Target, an Ead/Ea22-like family protein from Enterobacteriaceae: MSMMDFAETKKAIDAITTDWSIRGPYHEDDGKYYALLRGEWVGGGYAGKRKALDAILEKLTSEAAQ

Starting binder, a nanobody (VHH) of 121 residues: QVQLVESGGGLVQPGGSLRLSCAASGFTFSSYVMTWVRQAPGKGPEWIATITNKGYTVYADSTKGRFTISRDNAKNTLYLQMTSLKPEDTALYYCARLESAKMGRTLKMYRGPGTQVTVSS

The site was mostly helical. The target offered a nonpolar surface around Ala12, Ile16, Leu57 and Leu60, continuing past Thr61 to Ala64 and Ala65, along with charged groups such as Asp19, Arg50 and Asp54. The binder's CDR1 and CDR3 gathered around Ile16, its CDR2 reached Arg50, Asp54 and Leu57, and its framework lay along the helix from Glu58 to Ala65. Residues are numbered sequentially along each chain, without an antibody scheme.

All structures and binding effects described here were computed, and none was measured. Each trial began from the parent sequence, meaning the best design up to that point, and every swap was made in the binder.

Trial 1 made the swap Ser100→Ile in CDR3, where the serine had rested against the target's Ile16. In this variant, predicted recognition of the target was poorer than in the parent sequence. No reliable bound arrangement emerged, so the isoleucine's contacts could not be read. A branched side chain may have needed more room than the serine's position allowed.

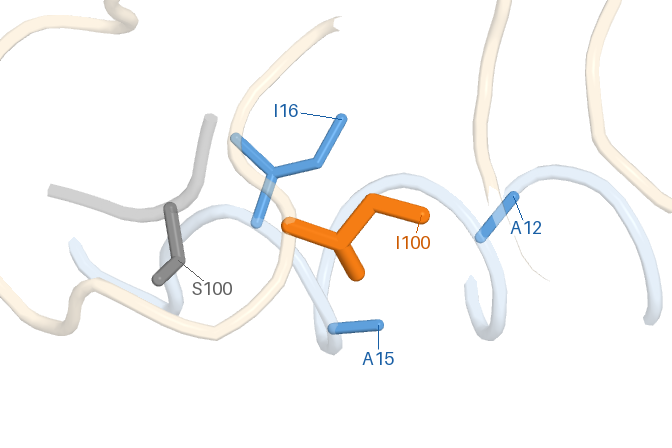
Ser100→Ile is laid onto the parent's pose near target Ala12, Ala15 and Ile16, with the old side chain gray, the new one orange and target residues blue. These views use one predicted model apiece and draw its polar contacts as dashes; the text counts only contacts that most of the models share.

Trial 2 tested Arg105→Tyr, at a CDR3 residue that had only grazed the target's Arg38. Carrying this swap, the modelled complex appeared less stable than that of the parent sequence. The binder could no longer be placed with confidence, and the arginine's faint contact did not explain why.

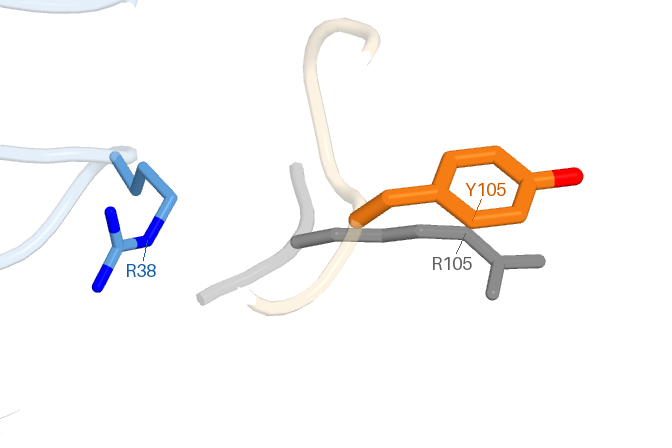
Arg105→Tyr is shown beside target Arg38.

Trial 3 brought in Met103→Ser in CDR3, where the methionine had lain against the target's Asp19. The swap was predicted to strengthen binding, and the variant became the parent sequence. Ser103 formed a hydrogen bond to Asp19, while the binder's Tyr56 picked up contact with target Leu53. A carboxylate gains little from a greasy neighbour, so a small hydrogen-bond donor was probably the more suitable partner.

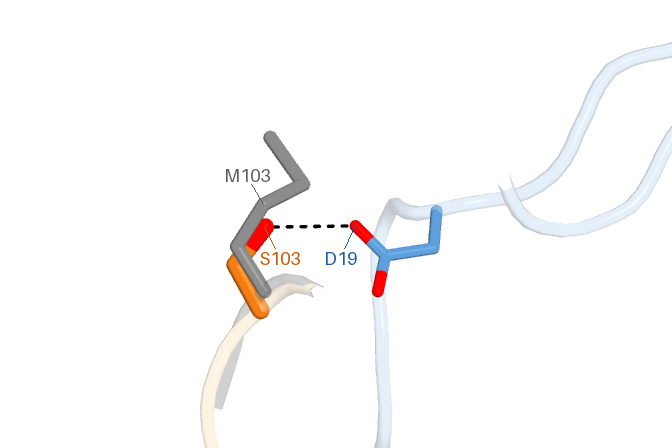
Met103→Ser is shown beside target Asp19.

Trial 4 made the swap Leu107→Trp. This CDR3 leucine had nestled among the target's Ile16, Thr17 and Leu60. The variant's affinity was estimated to be far lower than that of the parent sequence. No dependable pose was found for it. The likely inference was that the rigid, fused rings of tryptophan fitted this surface badly, even though they kept the position hydrophobic.

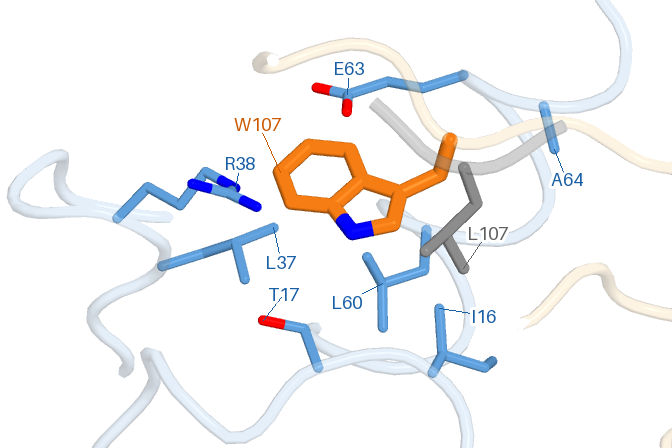
Leu107→Trp is shown among target residues including Ile16, Thr17, Leu60 and Ala64.

Trial 5 returned to the CDR3 serine beside target Ile16, with Ser100→Tyr. Swapping in tyrosine was expected to leave the nanobody a much weaker binder than the parent sequence. Its placement on the target was uncertain. Isoleucine had done badly here and the larger tyrosine did very badly, which suggested that space at position 100 was limited.

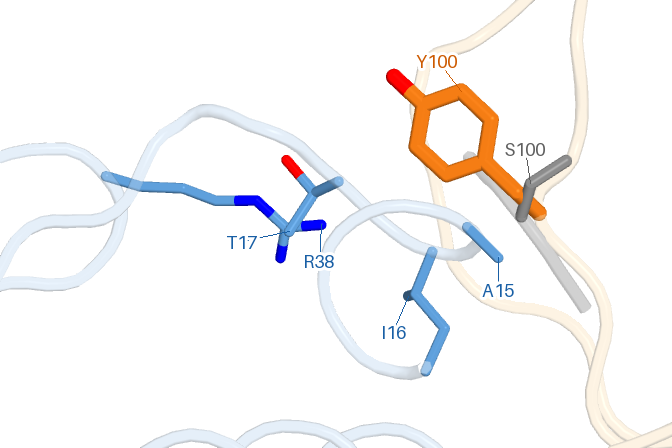
Ser100→Tyr is shown with target Ala15, Ile16, Thr17 and Arg38.

Trial 6 examined Thr106→Lys and Leu107→Val together in CDR3. The threonine had touched the target's Glu63, and the leucine its Ile16, Thr17 and Leu60. Computed binding was greatly enhanced, and both swaps joined Ser103 in the parent sequence.

Lys106 stayed against Glu63 and added a hydrogen bond to its backbone. Val107 kept the leucine's partners and also met target Ala64. Elsewhere, binder Tyr56 left target Leu53, and binder Met109 left target Thr61. A positive side chain plausibly suited the acidic neighbourhood of Glu63, and valine may have let the loop settle against the helix. Neither swap was tested alone, so the credit belonged to the pair.

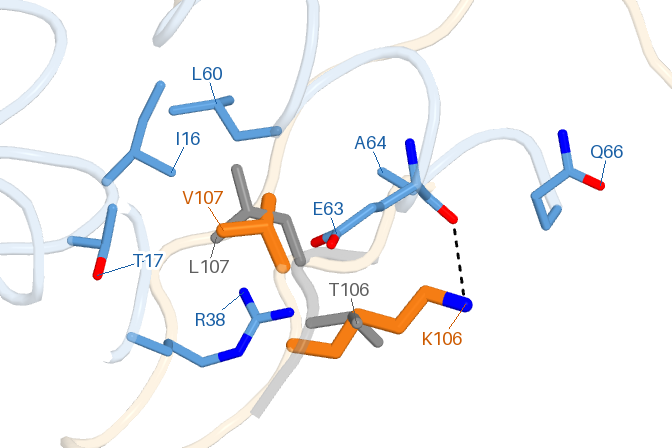
Thr106→Lys and Leu107→Val are shown with target residues including Ile16, Thr17, Leu60, Glu63 and Ala64.

Trial 7 combined Val107→Met and Met109→Trp in CDR3. The valine had contacted the target's Ile16, Thr17, Leu60 and Ala64, and Met109 had covered its Ala64 and Ala65. In this variant, predicted recognition was far poorer than in the parent sequence. There was no trustworthy pose to inspect. Tryptophan may have been too bulky to lie over the alanines, although the methionine at 107 could also have contributed.

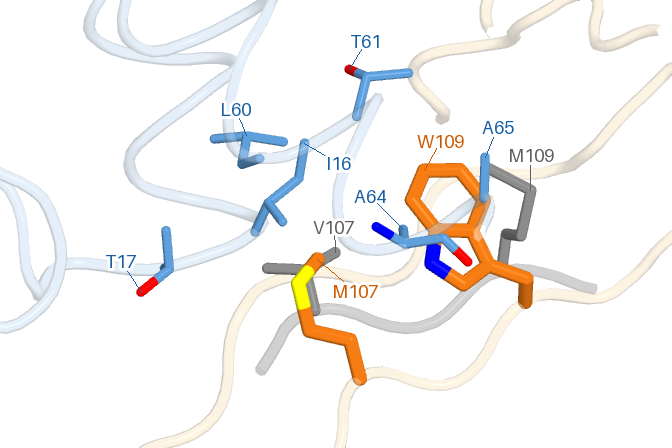
Val107→Met and Met109→Trp are laid onto the parent's pose near target residues including Ile16, Leu60, Ala64 and Ala65.

Trial 8 changed the same two residues, starting from the same contacts, with Val107→Phe and Met109→Leu. Carrying these swaps, the modelled complex appeared about as stable as that of the parent sequence, which was retained.

Phe107 kept the valine's partners and extended to target Leu37 and Arg38, while Leu109 still covered the alanines. The backbones of binder Lys102 and Arg105 gained hydrogen bonds to Arg38. In exchange, the binder's Pro45, Ser100 and Gly104 lost their respective contacts with target Ala65, Ile16 and Asp19. Gains and losses seemed to cancel. Position 107 could thus hold an aromatic ring, at least with leucine at 109.

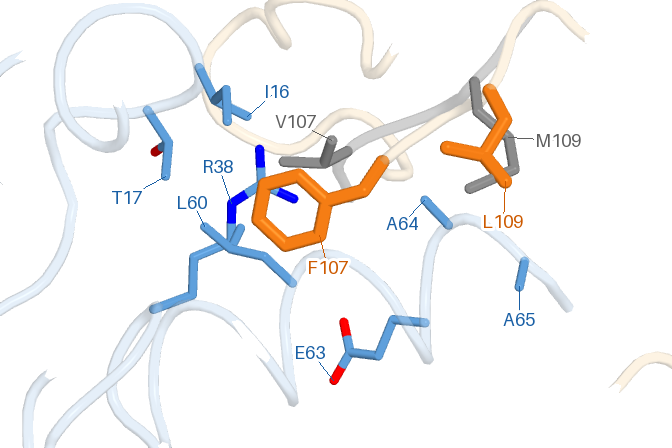
Val107→Phe and Met109→Leu are shown with target residues including Ile16, Arg38, Leu60, Ala64 and Ala65.

Trial 9 tested Gly104→Ser, at a CDR3 glycine whose backbone had hydrogen-bonded to the target's Asp19. The swap was predicted to weaken binding relative to the parent sequence. Ser104 made no lasting contact with the target. Binder Thr50 gained packing against target Thr61, but binder Tyr56 and Val107 lost target Thr9 and Thr17, respectively. Glycine allows backbone angles that are costly for other residues, and the loop may have needed that freedom to face Asp19.

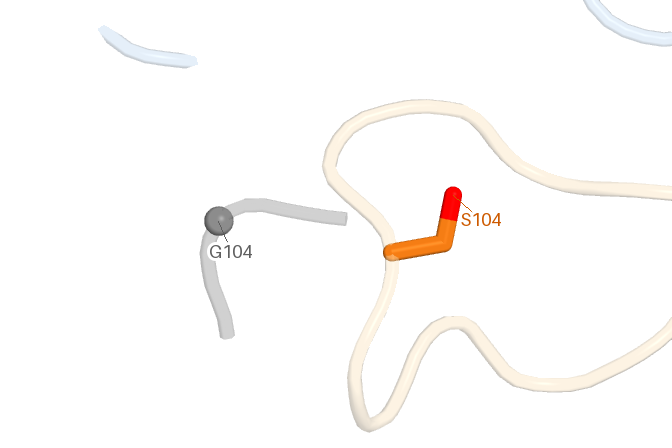
Gly104→Ser is shown with the parent binder laid onto the new pose and no target residue near enough to draw.

Trial 10 moved to CDR1 with Val33→Trp. The valine had sat against the target's Ile16. This variant's affinity was estimated to be far below that of the parent sequence. Trp33 touched target Ala12, Ile13, Ile16 and Leu57, but the binder's Leu98 lost Ile16, its Val107 lost Thr17, and packing on target Thr61 passed from binder Thr35 to Thr50. The large ring probably won its contacts by displacing its neighbours, a reminder to judge a side chain by its effect on the whole interface.

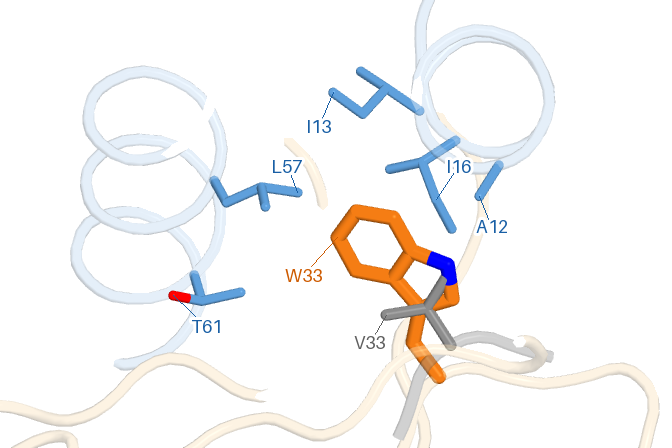
Val33→Trp is shown with target Ala12, Ile13, Ile16, Leu57 and Thr61.

Trial 11 made the swap Thr52→Tyr in CDR2, where the threonine had touched the target's Ala12. Swapping in tyrosine was expected to yield a much weaker binder than the parent sequence. Tyr52 spread over target Met4, Thr9, Ala12 and Leu57 and hydrogen-bonded to Asp54, while binder Tyr56 and Leu98 gained target Met4 and Leu60, respectively. However, binder Val33 came off Ile16, Val37 came off Ala65, and Thr50 lost its hydrogen bond to target Thr61. Such scattered losses suggested that the ring had shifted the seating of the whole nanobody.

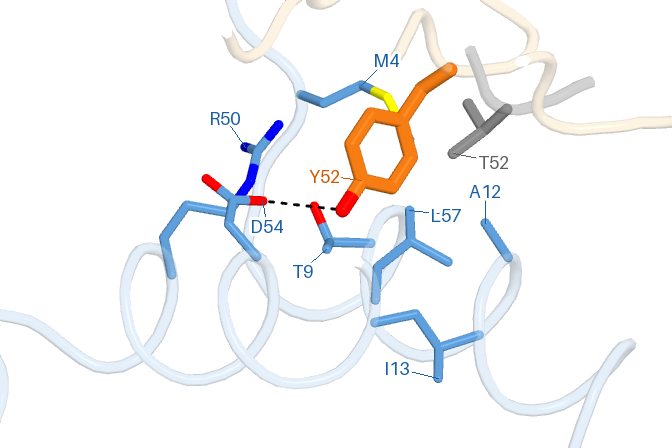
Thr52→Tyr is shown with target residues including Met4, Thr9, Ala12, Asp54 and Leu57.

Trial 12 examined Met109→Phe, at the CDR3 residue lying over the target's Ala64 and Ala65. Computed binding was diminished relative to the parent sequence. Phe109 reached the same alanines, but the binder's Val107 lost target Thr17 and Ala64. Target Thr61 also changed partners, gaining a hydrogen bond from binder Trp47 and packing against Thr50 in place of Thr35. A stiff ring may have crowded Val107 where flexible methionine had left it room.

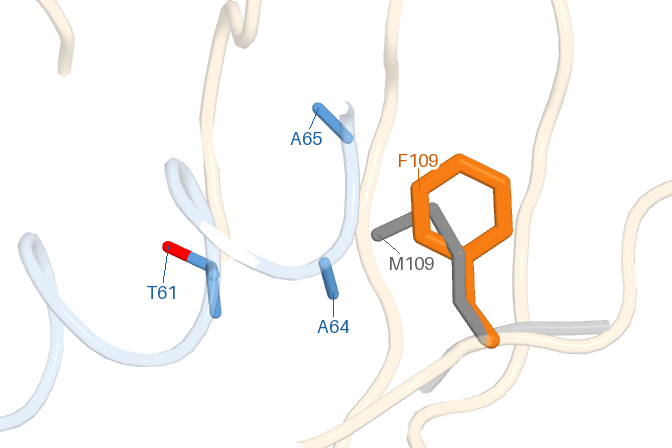
Met109→Phe is shown with target Thr61, Ala64 and Ala65.

Trial 13 tested Tyr56→Lys in CDR2. The tyrosine had lain against the target's Met1, Thr9, Arg50 and Asp54, with hydrogen bonds to Arg50 and Asp54. In this variant, predicted recognition was about equal to that of the parent sequence, so tyrosine stayed. Lys56 formed a salt bridge with Asp54. Target Thr61 changed partners as in trial 12, and binder Pro45 lost target Ala65. Pairing charges apparently made up for the ring's broader contact.

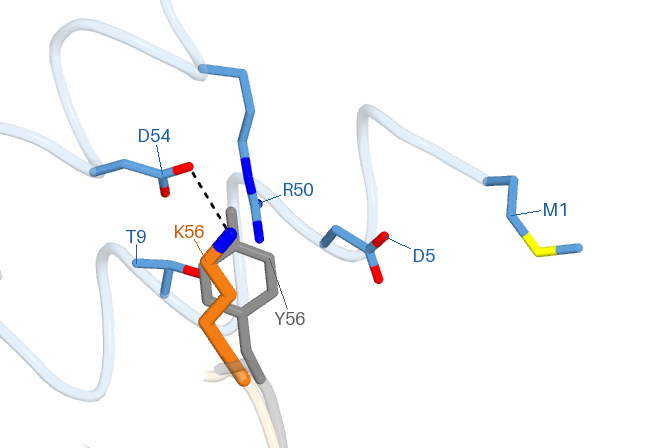
Tyr56→Lys is shown with target Met1, Asp5, Thr9, Arg50 and Asp54.

Trial 14 brought in Ala101→Leu in CDR3, where the alanine had made a backbone-to-backbone hydrogen bond with the target's Ile16. Carrying leucine, the modelled complex appeared far less stable than that of the parent sequence. The backbone bond survived, but binder Ser100 lost Ile16 and binder Gly104 lost its bond to target Asp19. The same rearrangement recurred around target Thr61. Leucine found no new partner, and its length may have pushed the surrounding loop out of position.

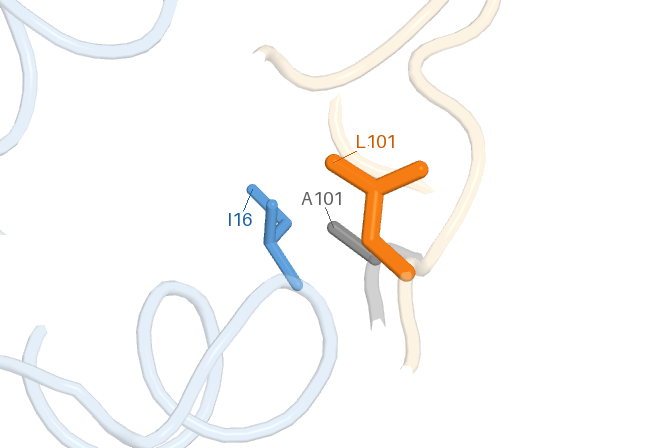
Ala101→Leu is shown beside target Ile16.

Trial 15 paired Ser103→Gly with Lys106→Arg in CDR3. The serine had hydrogen-bonded to the target's Asp19, and the lysine had rested on target Glu63 and bonded to its backbone. Together the swaps were predicted to weaken binding relative to the parent sequence. Arg106 reproduced the lysine's contacts, whereas Gly103 had no consistent partner. Binder Val107 lost target Thr17, and target Thr61 again changed partners. Removal of the serine hydroxyl was the simplest explanation, though an effect of arginine could not be excluded.

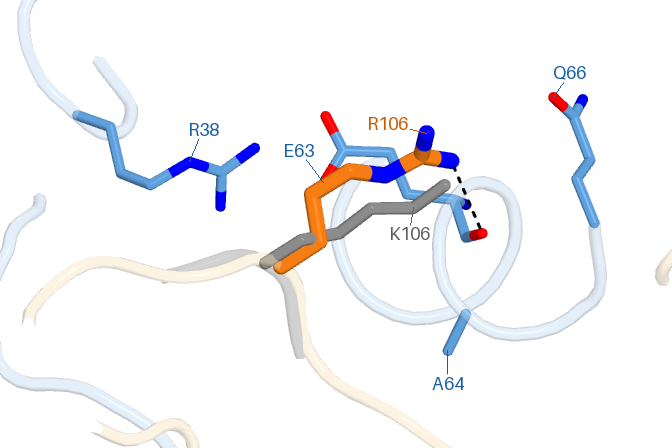
Lys106→Arg is shown with target Arg38, Glu63, Ala64 and Gln66.

Trial 16 combined Thr50→Met in CDR2 with Arg105→His in CDR3. The threonine had touched the target's Leu57 and hydrogen-bonded to its Thr61, while the arginine had merely brushed its Asp19 and Arg38. The variant's affinity was estimated to be lower than that of the parent sequence. Met50 kept Leu57 but lacked the hydrogen bond, and His105 remained as peripheral as arginine. The missing bond was a plausible cause, but trial 2 had shown that position 105 could matter despite little contact.

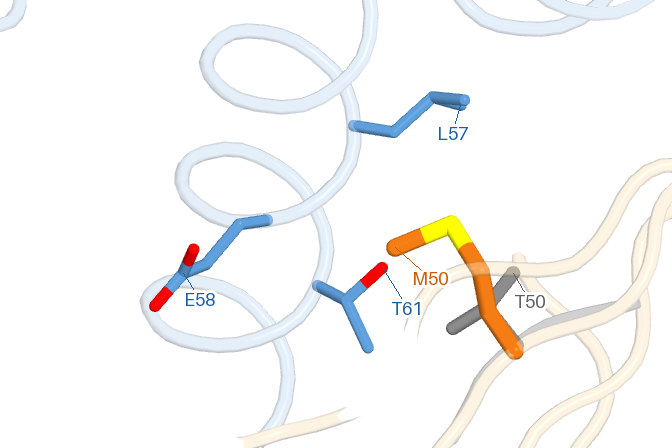
Thr50→Met is shown with target Leu57, Glu58 and Thr61.

Trial 17 revisited the CDR3 alanine whose backbone bonded to that of target Ile16, with Ala101→Val. Swapping in valine was expected to leave the nanobody about as good a binder, and the parent sequence was kept. The backbone bond persisted and no other contact changed. Set beside leucine, this suggested that the loop could accommodate a compact branched side chain more readily than a longer one.

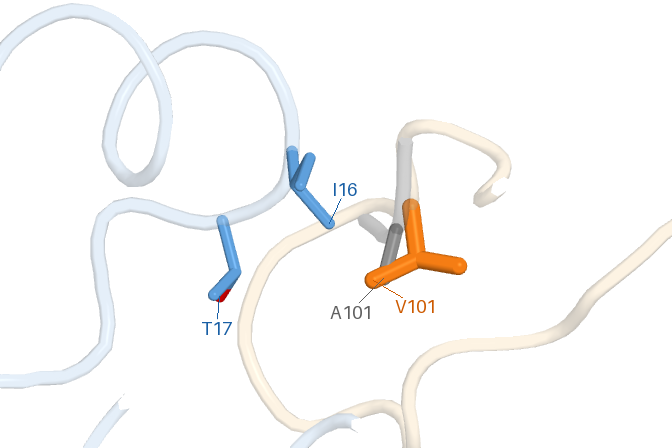
Ala101→Val is shown with target Ile16 and Thr17.

Trial 18 examined Leu98→Ile in CDR3, where the leucine had leaned on the target's Ile16. Computed binding was enhanced, and the swap entered the parent sequence. Ile98 touched both Ile16 and target Thr61. Thr61 also gained a hydrogen bond from binder Trp47 and traded Thr35 for Thr50 in its packing, while binder Pro45 and Val107 lost target Ala65 and Thr17. The rearrangement around Thr61 had also appeared in poorer variants, so it was unlikely to be the whole reason. More probably, moving the side chain's branch point let it bridge Ile16 and Thr61 without adding volume.

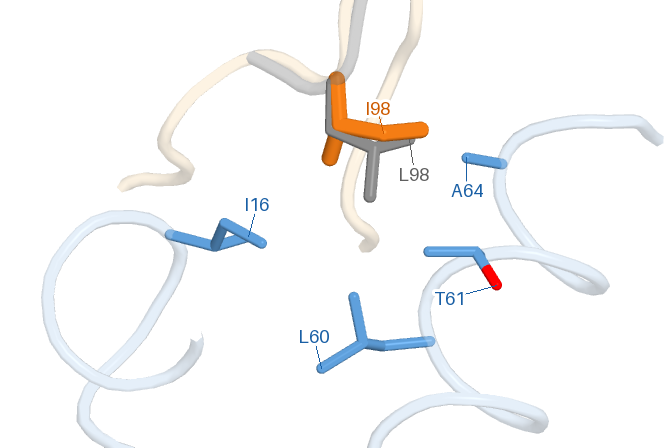
Leu98→Ile is shown with target Ile16, Leu60, Thr61 and Ala64.

Trial 19 paired Thr35→Phe in CDR1 with Ala101→Ser in CDR3. The threonine had by then only skimmed the target's Thr61, and the alanine had kept its backbone bond to target Ile16. In this variant, predicted recognition was far poorer than in the parent sequence. No convincing bound pose was obtained. Phenylalanine may have overfilled the space beside Thr61, but its effect could not be separated from that of the serine.

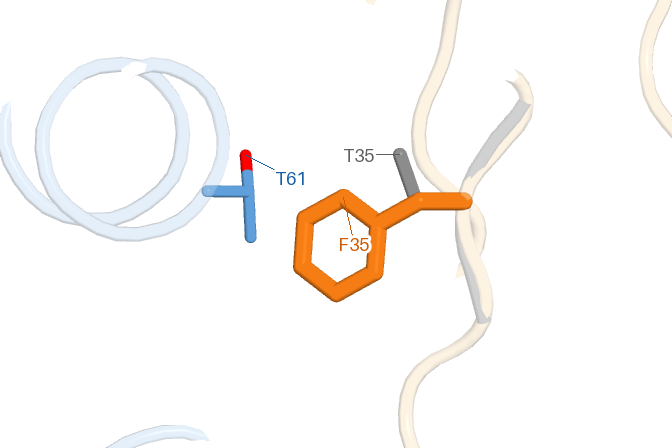
Thr35→Phe is laid onto the parent's pose beside target Thr61.

The best design overall came from trial 18 and carried Leu98→Ile, Met103→Ser, Thr106→Lys and Leu107→Val. It was predicted to bind far better than the starting design, and its interface was modelled with confidence.

Its sequence: QVQLVESGGGLVQPGGSLRLSCAASGFTFSSYVMTWVRQAPGKGPEWIATITNKGYTVYADSTKGRFTISRDNAKNTLYLQMTSLKPEDTALYYCARIESAKSGRKVKMYRGPGTQVTVSS

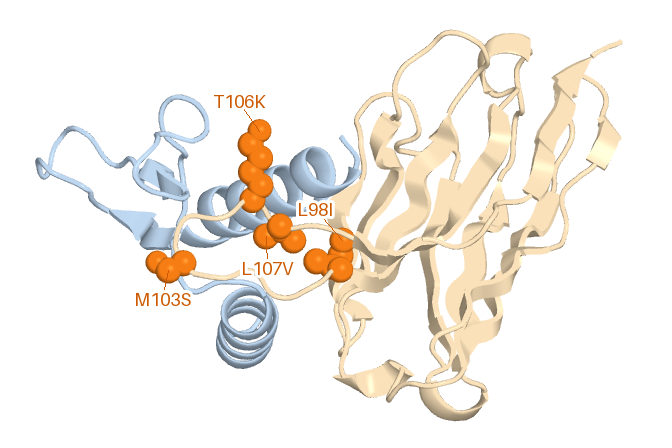
The whole final complex is shown with the target pale blue, the binder pale orange and the side chains that differ from the start as orange spheres.

Taken together, the predictions favored a binder that surrounded the target's Ile16 with modest side chains: valine at 33, isoleucine at 98, serine at 100 and valine at 107, which also reached target Leu60 and Ala64. Methionine at 109 covered target Ala64 and Ala65, although Phe107 with Leu109 served about as well. Along that helix, the binder's Trp47 and Thr50 supplied packing and hydrogen bonds to target Thr61, and position 56 could engage target Asp54 through either tyrosine or lysine.

In CDR3, the predictions favored alanine or valine at 101 and glycine at 104, whose backbones bonded to target Ile16 and Asp19. They also favored keeping Arg105, placing serine at 103 and, in company with Val107, placing lysine at 106. The polar contacts first seen for Ser103 and Lys106 were not evident in the final model, so their roles were less certain.

The main thing to avoid was excess bulk. Tryptophan at 33 or 107, tyrosine at 52, isoleucine or tyrosine at 100, leucine at 101 and phenylalanine at 109 each lowered predicted binding, even where the new side chain touched more of the target. The predictions favored side chains that fitted the available space and left their neighbours room to pack.